Nanobody variants against a plasmid stabilization system protein

The target is a plasmid stabilization system protein from the Bacteroidota/Chlorobiota group: MNFSIVWSEFAESQLDEIYDYYCGEVGKEFAAKFVKGIINEPNKLLTTPFIGQEEELLKGRKIQYRYLVYKNYKLIYSVDLDNGLIRIADVFDTRQNPPKIRRNK

The starting nanobody, numbered sequentially along its chain, is: EVQLVESGGGLVQPGGSLRLSCAASGFTFSSFGMSWVRQAPGKGLEWIGRIRSNGDAEYNPSLQSLVTISRDNSKNTLYLQMNSLRAEDTATYYCARPKFLSLGKYYWGQGTTVTVSS

All structures and outcomes here are computational predictions, and none has been tested by experiment.

1. The first mutant combines Arg50Ile in the nanobody's CDR2 with Leu103Gln in CDR3, and it ranks worse than the starting design, which remains the baseline. In that design, Arg50 forms salt bridges with the target's Asp16 and Asp20, while Leu103 rests against the target's Val35, Lys36 and Ile39. The mutant cannot be placed reliably, so its contacts are unknown. Losing a positive charge beside acidic residues is a plausible cost, but the two replacements cannot be judged separately.

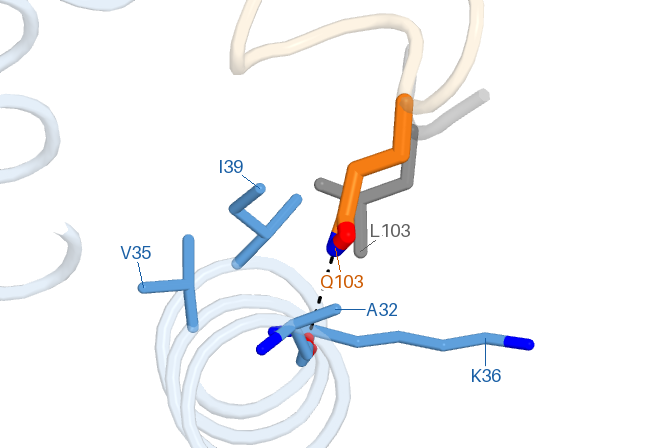
Leu103Gln near target Ala32, Val35, Lys36 and Ile39, with the old side chain in gray, the new one in orange and target residues in blue. Throughout, dashed lines are the polar contacts of just the one model drawn; the discussion ignores those that don't recur across predictions.

2. Arg97Asn, alone in CDR3, sharply decreases predicted affinity. The baseline's arginine pairs with Glu12 on a target helix, and the mutant has no dependable binding geometry. Asparagine is shorter and neutral, so it probably lacks both the reach and the charge to stand in for that salt bridge.

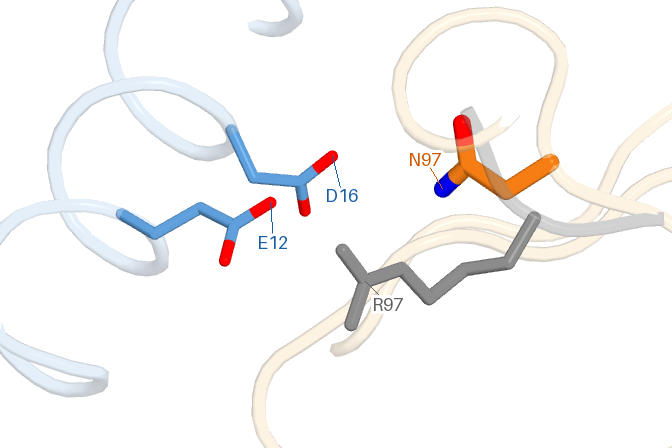
Arg97Asn laid onto the baseline's pose, beside target Glu12 and Asp16.

3. With Arg52Asn in CDR2 and Arg97Thr in CDR3, the nanobody ranks far worse. Arg52 normally lies against the target's Asp20, and Arg97 bridges to its Glu12. Where the new side chains sit is uncertain. Both replacements remove positive charge facing an acidic surface. The previous mutant suggests that losing Arg97 could be enough, which leaves the importance of Arg52 open.

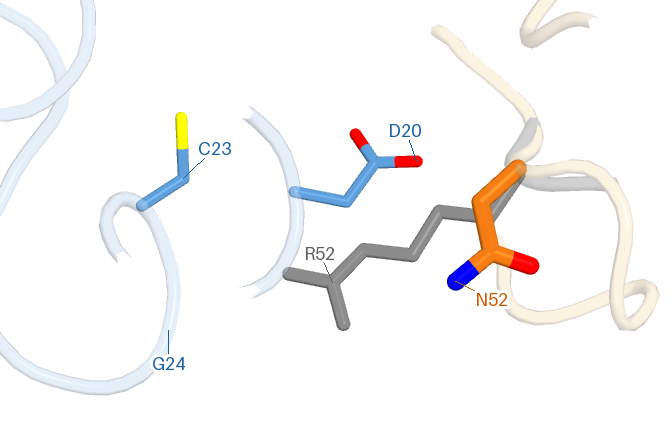
Arg52Asn overlaid on the baseline's pose, with target Asp20, Cys23 and Gly24.

4. Pairing Phe32Asp in CDR1 with Arg50Ile is expected to hurt greatly. The baseline's Phe32 ring lies along the target helix, covering Glu9, Glu12, Ser13 and Asp16. No trustworthy complex emerges for the mutant, but chemistry suggests two problems: aspartate brings a negative charge to an already negative patch, and isoleucine cannot keep the salt bridges of Arg50.

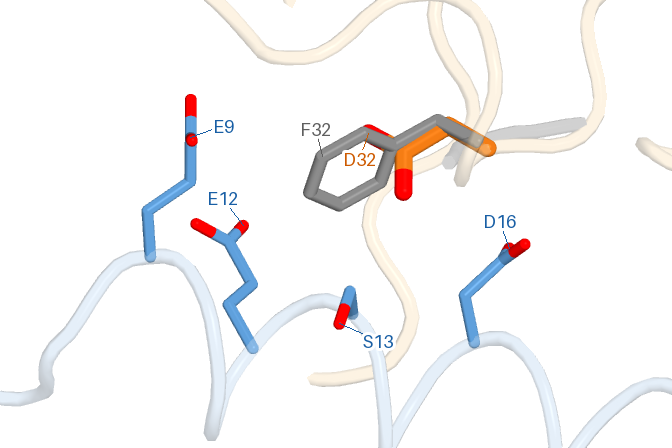
Phe32Asp placed on the baseline's pose, among target Glu9, Glu12, Ser13 and Asp16.

5. Phe100Ile in CDR3 greatly increases predicted affinity, and this mutant becomes the baseline. Phenylalanine contacts the target's Leu15, Asp16 and Tyr19; isoleucine keeps these and adds Glu12 and Val35. Nearby, the binder's Leu101 gains target Ile39, while its Leu103 trades Ile39 for Ala32. The binder's Arg50 gives up its salt bridge to Asp16. The smaller, branched side chain seems to fit this partly hydrophobic site better than a flat ring does, letting the loop settle against the target.

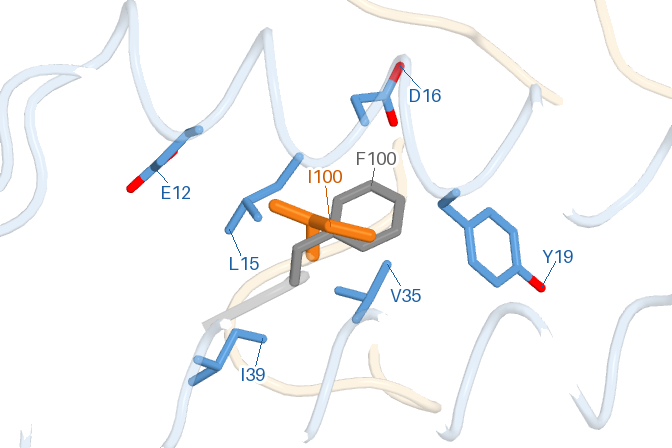
Phe100Ile with target Glu12, Leu15, Asp16, Tyr19, Val35 and Ile39.

6. Next door, Leu101Phe leaves the ranking about the same and is not carried forward. Leucine touches the target's Trp7, Glu12 and Ile39, and phenylalanine reaches Leu15 as well. The binder's Leu103 also picks up target Tyr19 and lets go of Lys36. This site apparently accepts either hydrophobic side chain, with no net reward for extra bulk.

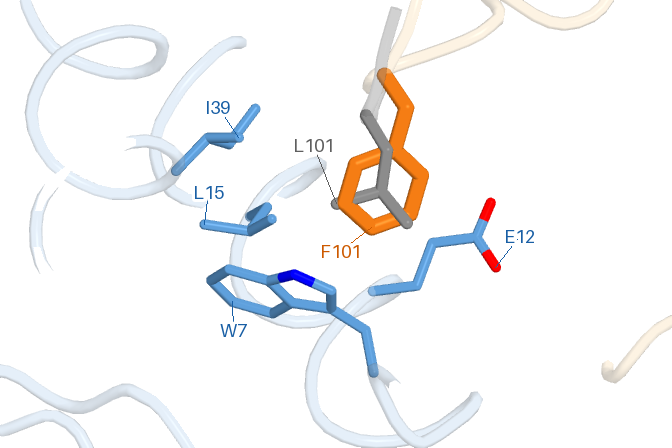
Leu101Phe beside target Trp7, Glu12, Leu15 and Ile39.

7. The CDR1 double mutant Ser31Gln and Phe32Asn is far inferior by the score. In the baseline, Ser31 only grazes the target's Ser13, whereas Phe32 spreads across the helix. The mutant's placement is too uncertain to read. Exchanging the broad ring for a small polar amide is the likelier cause, although a contribution from the glutamine cannot be excluded.

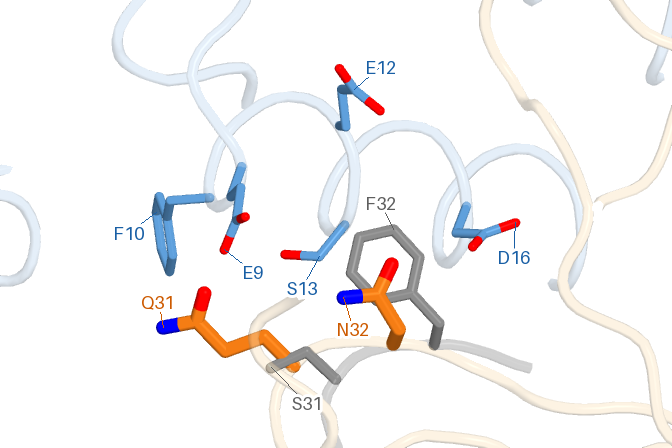
Ser31Gln and Phe32Asn near target Glu9, Phe10, Glu12, Ser13 and Asp16.

8. Predicted affinity is essentially unchanged by Leu103Tyr, so the baseline keeps its leucine. That residue leans on the target's Ala32 and Lys36, while tyrosine retains only Ala32. Giving up a contact at no evident cost suggests that this part of CDR3 contributes little through packing.

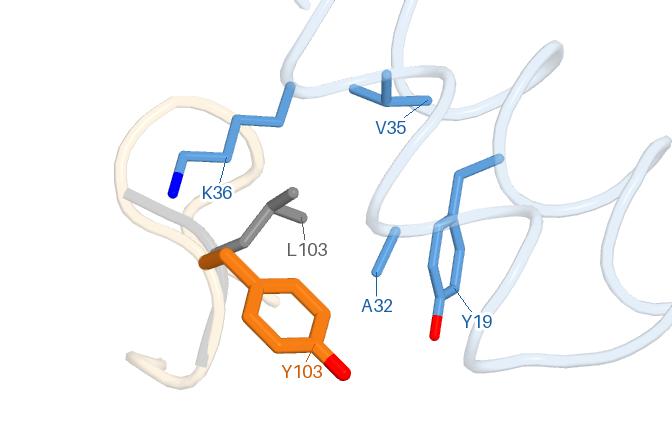
Leu103Tyr with target Tyr19, Ala32, Val35 and Lys36.

9. Phe32Tyr adds just a hydroxyl group, and the mutant ranks worse. The ring stays against the target's Glu9 and Glu12 and gains a hydrogen bond to Glu12, but it leaves Ser13 and Asp16. Elsewhere, the binder's Arg50 recovers its salt bridge to Asp16, while Arg97 loses its own to Glu12. Tyrosine may compete with Arg97 for that glutamate, or simply lie less snugly on the helix. A new hydrogen bond has to be weighed against the contacts that disappear with it.

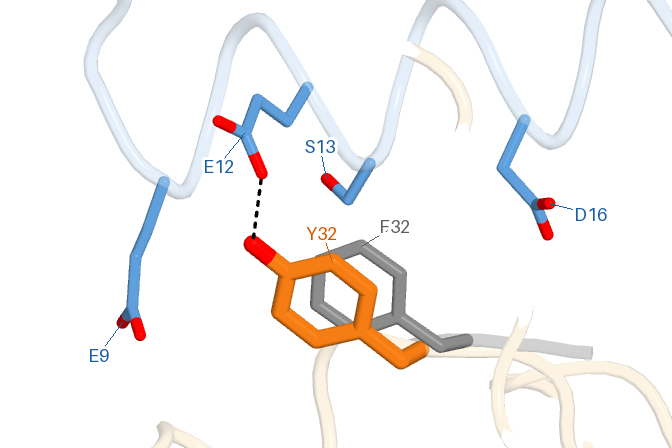
Phe32Tyr alongside target Glu9, Glu12, Ser13 and Asp16.

10. Together, Pro98Arg and Lys99Asn in CDR3 are expected to help, and both enter the baseline. Neither original residue has a lasting contact with the target. Arg98 now forms salt bridges with the target's Asp16 and Asp20 and lies against Tyr19, while Asn99 merely brushes Glu12. The binder's Arg50 also regains Asp16, and its Leu103 reaches Tyr19. An added positive charge at the aspartates is the most natural explanation, though neither replacement is tested alone.

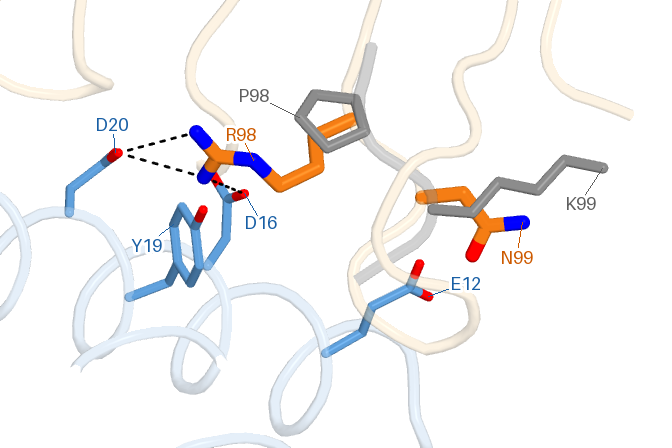
Pro98Arg and Lys99Asn with target Glu12, Asp16, Tyr19 and Asp20.

11. Combining Ser31Lys with Phe32Tyr decreases predicted affinity. Serine lightly touches the target's Ser13 and Glu17; lysine sits more firmly against Ser13 but finds no salt bridge. At binder position 32, phenylalanine covers target Glu9, Glu12 and Ser13 in this baseline, and tyrosine drops Glu12. The result agrees with the earlier cost of tyrosine alone, and a positive charge without a partner evidently does not make up for it.

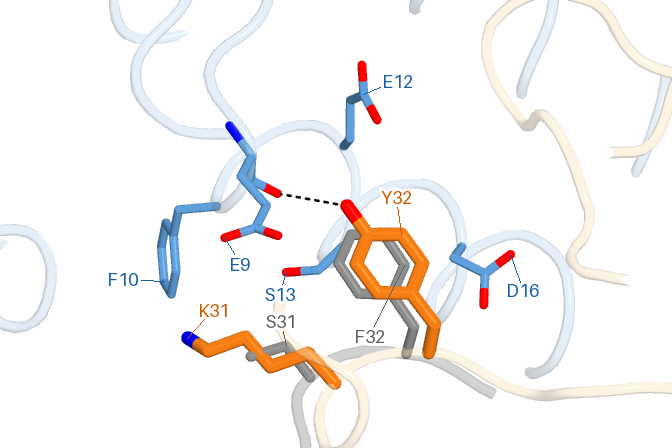
Ser31Lys and Phe32Tyr beside target Glu9, Phe10, Glu12, Ser13 and Asp16.

12. The mutant carrying Ser53Asn in CDR2 and Ile100Arg in CDR3 ranks far worse. Asn53 turns a faint contact with the target's Glu17 into a hydrogen bond. Arg100 stays against target Leu15, Asp16 and Tyr19, adding a salt bridge to Asp16 and a backbone hydrogen bond to Glu12, but it loses Val35. The binder's Glu58 also pairs with target Lys28. However, the binder's Arg98 loses its hold on Asp16, Tyr19 and Asp20. The new arginine may displace Arg98 while putting charge into a site better suited to a hydrophobic group.

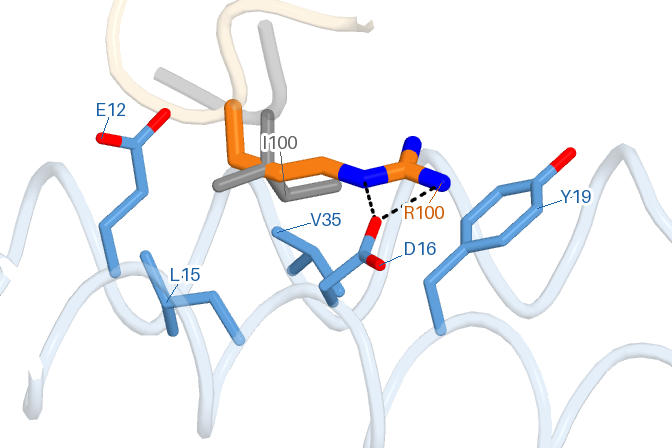
Ile100Arg among target Glu12, Leu15, Asp16, Tyr19 and Val35.

13. Phe32Tyr plus Ile100Phe gives a design that is far inferior by the score. Tyr32 hydrogen bonds to the backbone of the target's Glu9 and Ser13 and rests on Glu12 and Ser13. Phe100 keeps most of isoleucine's partners but misses Glu12, and the binder's Leu103 comes away from target Tyr19 and Ala32. Earlier single replacements favor Phe32 and Ile100, so both changes probably contribute.

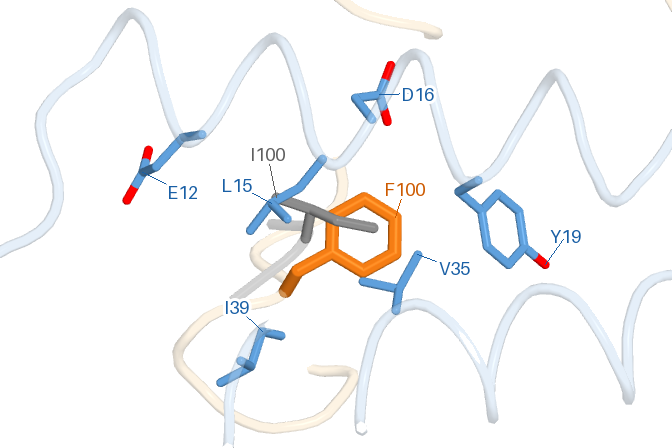
Ile100Phe near target Glu12, Leu15, Asp16, Tyr19, Val35 and Ile39.

14. Predicted affinity decreases steeply with Phe32Leu and Arg50Ile. Leucine touches the target's Ser13 and Asp16 but leaves Glu9 and Glu12, which the ring covers. Ile50 makes no stable contact in place of arginine's salt bridges to Asp16 and Asp20. The binder's Arg52 takes up a bridge to Asp20, apparently without compensating, and its Leu103 loses target Lys36. Reduced coverage of the helix and lost charge pairing could each play a part.

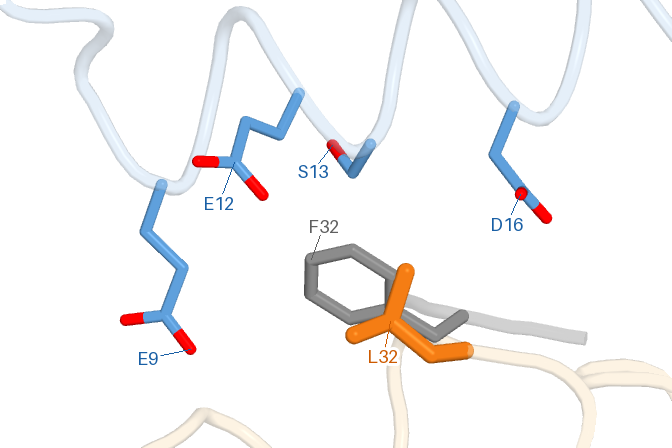
Phe32Leu with target Glu9, Glu12, Ser13 and Asp16.

15. Arg98Thr and Leu103Met, both in CDR3, are expected to hurt. Threonine only skims the target's Asp16, where arginine engages Asp16, Tyr19 and Asp20. Methionine keeps leucine's contacts with target Tyr19 and Ala32 but loses Val35 and Lys36, and the binder's Ile100 slips off Asp16. Since position 103 tolerates tyrosine, the missing Arg98 salt bridges are the stronger suspect.

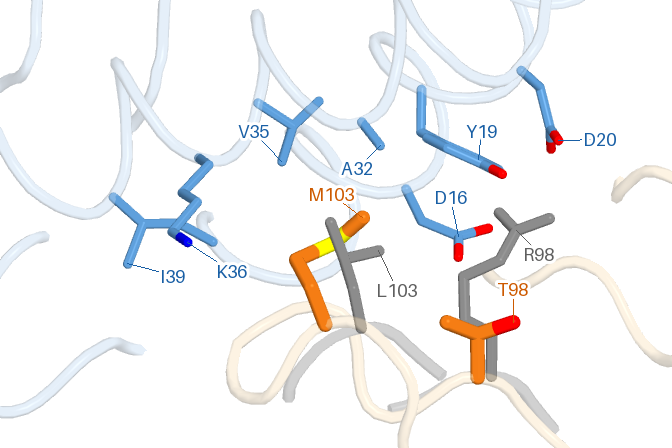
Arg98Thr and Leu103Met with target Asp16, Tyr19, Asp20, Ala32, Val35, Lys36 and Ile39.

16. Ser53Thr in CDR2 ranks level with the baseline and is not kept. Both serine and threonine make only glancing contact with the target's Glu17. The added methyl group seems to sit at the edge of the interface, where it has little to fill or disturb.

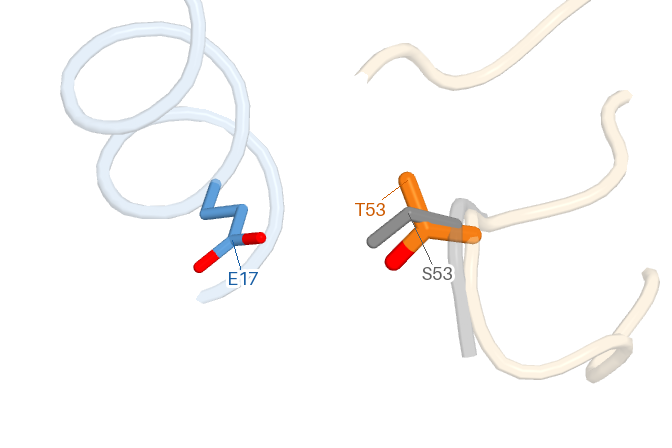
Ser53Thr next to target Glu17.

17. In CDR1, Ser31Ala makes no appreciable difference to predicted affinity, and serine stays. Either side chain just brushes the target's Ser13 and Glu17. Because alanine is serine without its hydroxyl, the comparison suggests that this group does little for the interface.

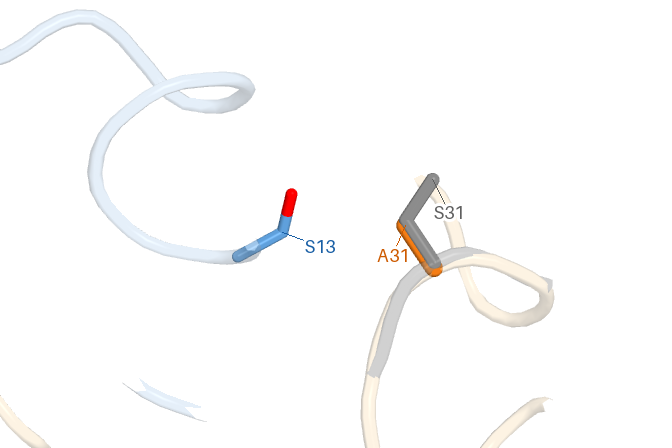
Ser31Ala next to target Ser13.

18. With Leu103Pro and Tyr106Asp in CDR3, the mutant is superior by the score and becomes the baseline. Leucine contacts the target's Tyr19, Ala32, Val35 and Lys36, whereas proline has no persistent partner. Binder position 106 has none before or after, and Ile100 loses its contacts with target Glu12 and Asp16. The contacts do not explain the gain. Proline might restrict the loop to a useful shape, but that is conjecture, and the aspartate could equally be responsible.

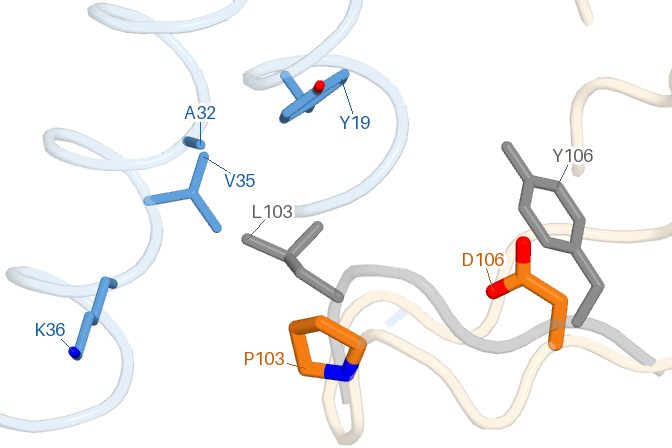
Leu103Pro and Tyr106Asp, shown with target Tyr19, Ala32, Val35 and Lys36.

19. Phe32His ranks worse, so phenylalanine stays. In this baseline its ring spans the target's Glu9, Glu12, Ser13 and Asp16, while histidine reaches only Glu12. Histidine is also aromatic, but it is smaller and more polar, and it probably makes a poorer cover for this stretch of helix.

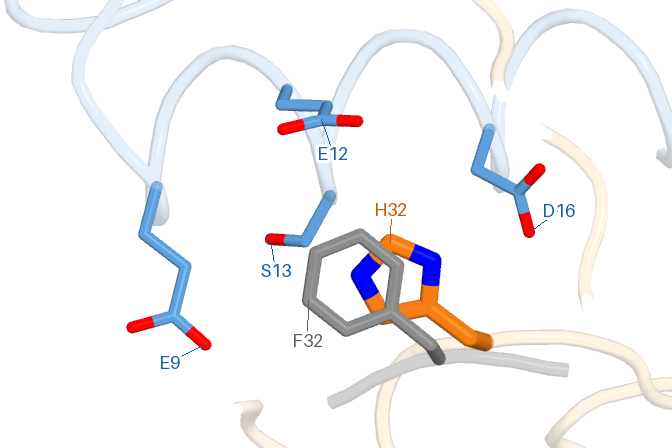
Phe32His beside target Glu9, Glu12, Ser13 and Asp16.

The best design overall is mutant 18, which ranks far better than the start and has a confidently predicted interface. It carries Pro98Arg, Lys99Asn, Phe100Ile, Leu103Pro and Tyr106Asp: EVQLVESGGGLVQPGGSLRLSCAASGFTFSSFGMSWVRQAPGKGLEWIGRIRSNGDAEYNPSLQSLVTISRDNSKNTLYLQMNSLRAEDTATYYCARRNILSPGKDYWGQGTTVTVSS

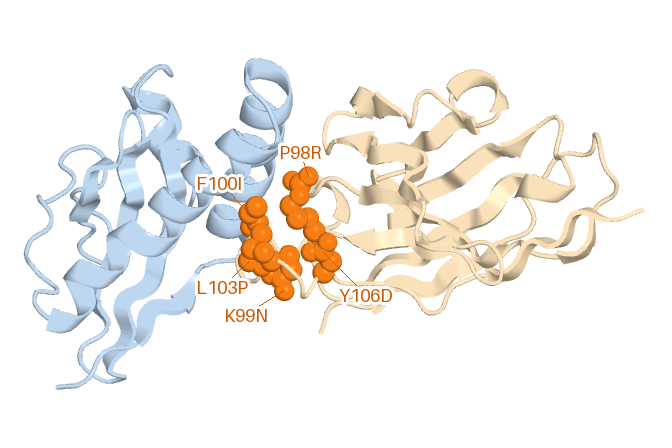
The final complex, with the target in pale blue, the nanobody in pale orange and side chains that differ from the start as orange spheres.

Against this target, the predictions favor a binder that meets the acidic helix with well-placed arginines. The nanobody's Arg97 pairs with target Glu12, and its Arg50 and Arg98 both pair with target Asp16 and Asp20, with Arg52 also touching Asp20. The evidence is cleanest for Arg97, since the others change only alongside a second replacement. In CDR1, Thr28 and the backbone of Gly33 hydrogen bond to target Glu9 and Asp16 respectively, though neither position is varied.

The predictions also favor nonpolar side chains of particular shapes. Binder position 32 prefers phenylalanine lying along the helix. Position 100 prefers a compact, branched isoleucine against target Leu15, Tyr19 and Val35, and position 101 accepts leucine or phenylalanine against target Trp7, Glu12 and Ile39. Binder positions 31 and 53 tolerate small changes, and position 103 needs no direct contact, with proline there favored in combination with Asp106.

The changes to avoid, by these predictions, are removing the salt-bridging arginines, replacing Phe32 even with a similar ring, and putting phenylalanine or, probably, a long charged side chain at position 100. An extra hydrogen bond or salt bridge is unlikely to help if it comes at the expense of the arginine pairings already in place.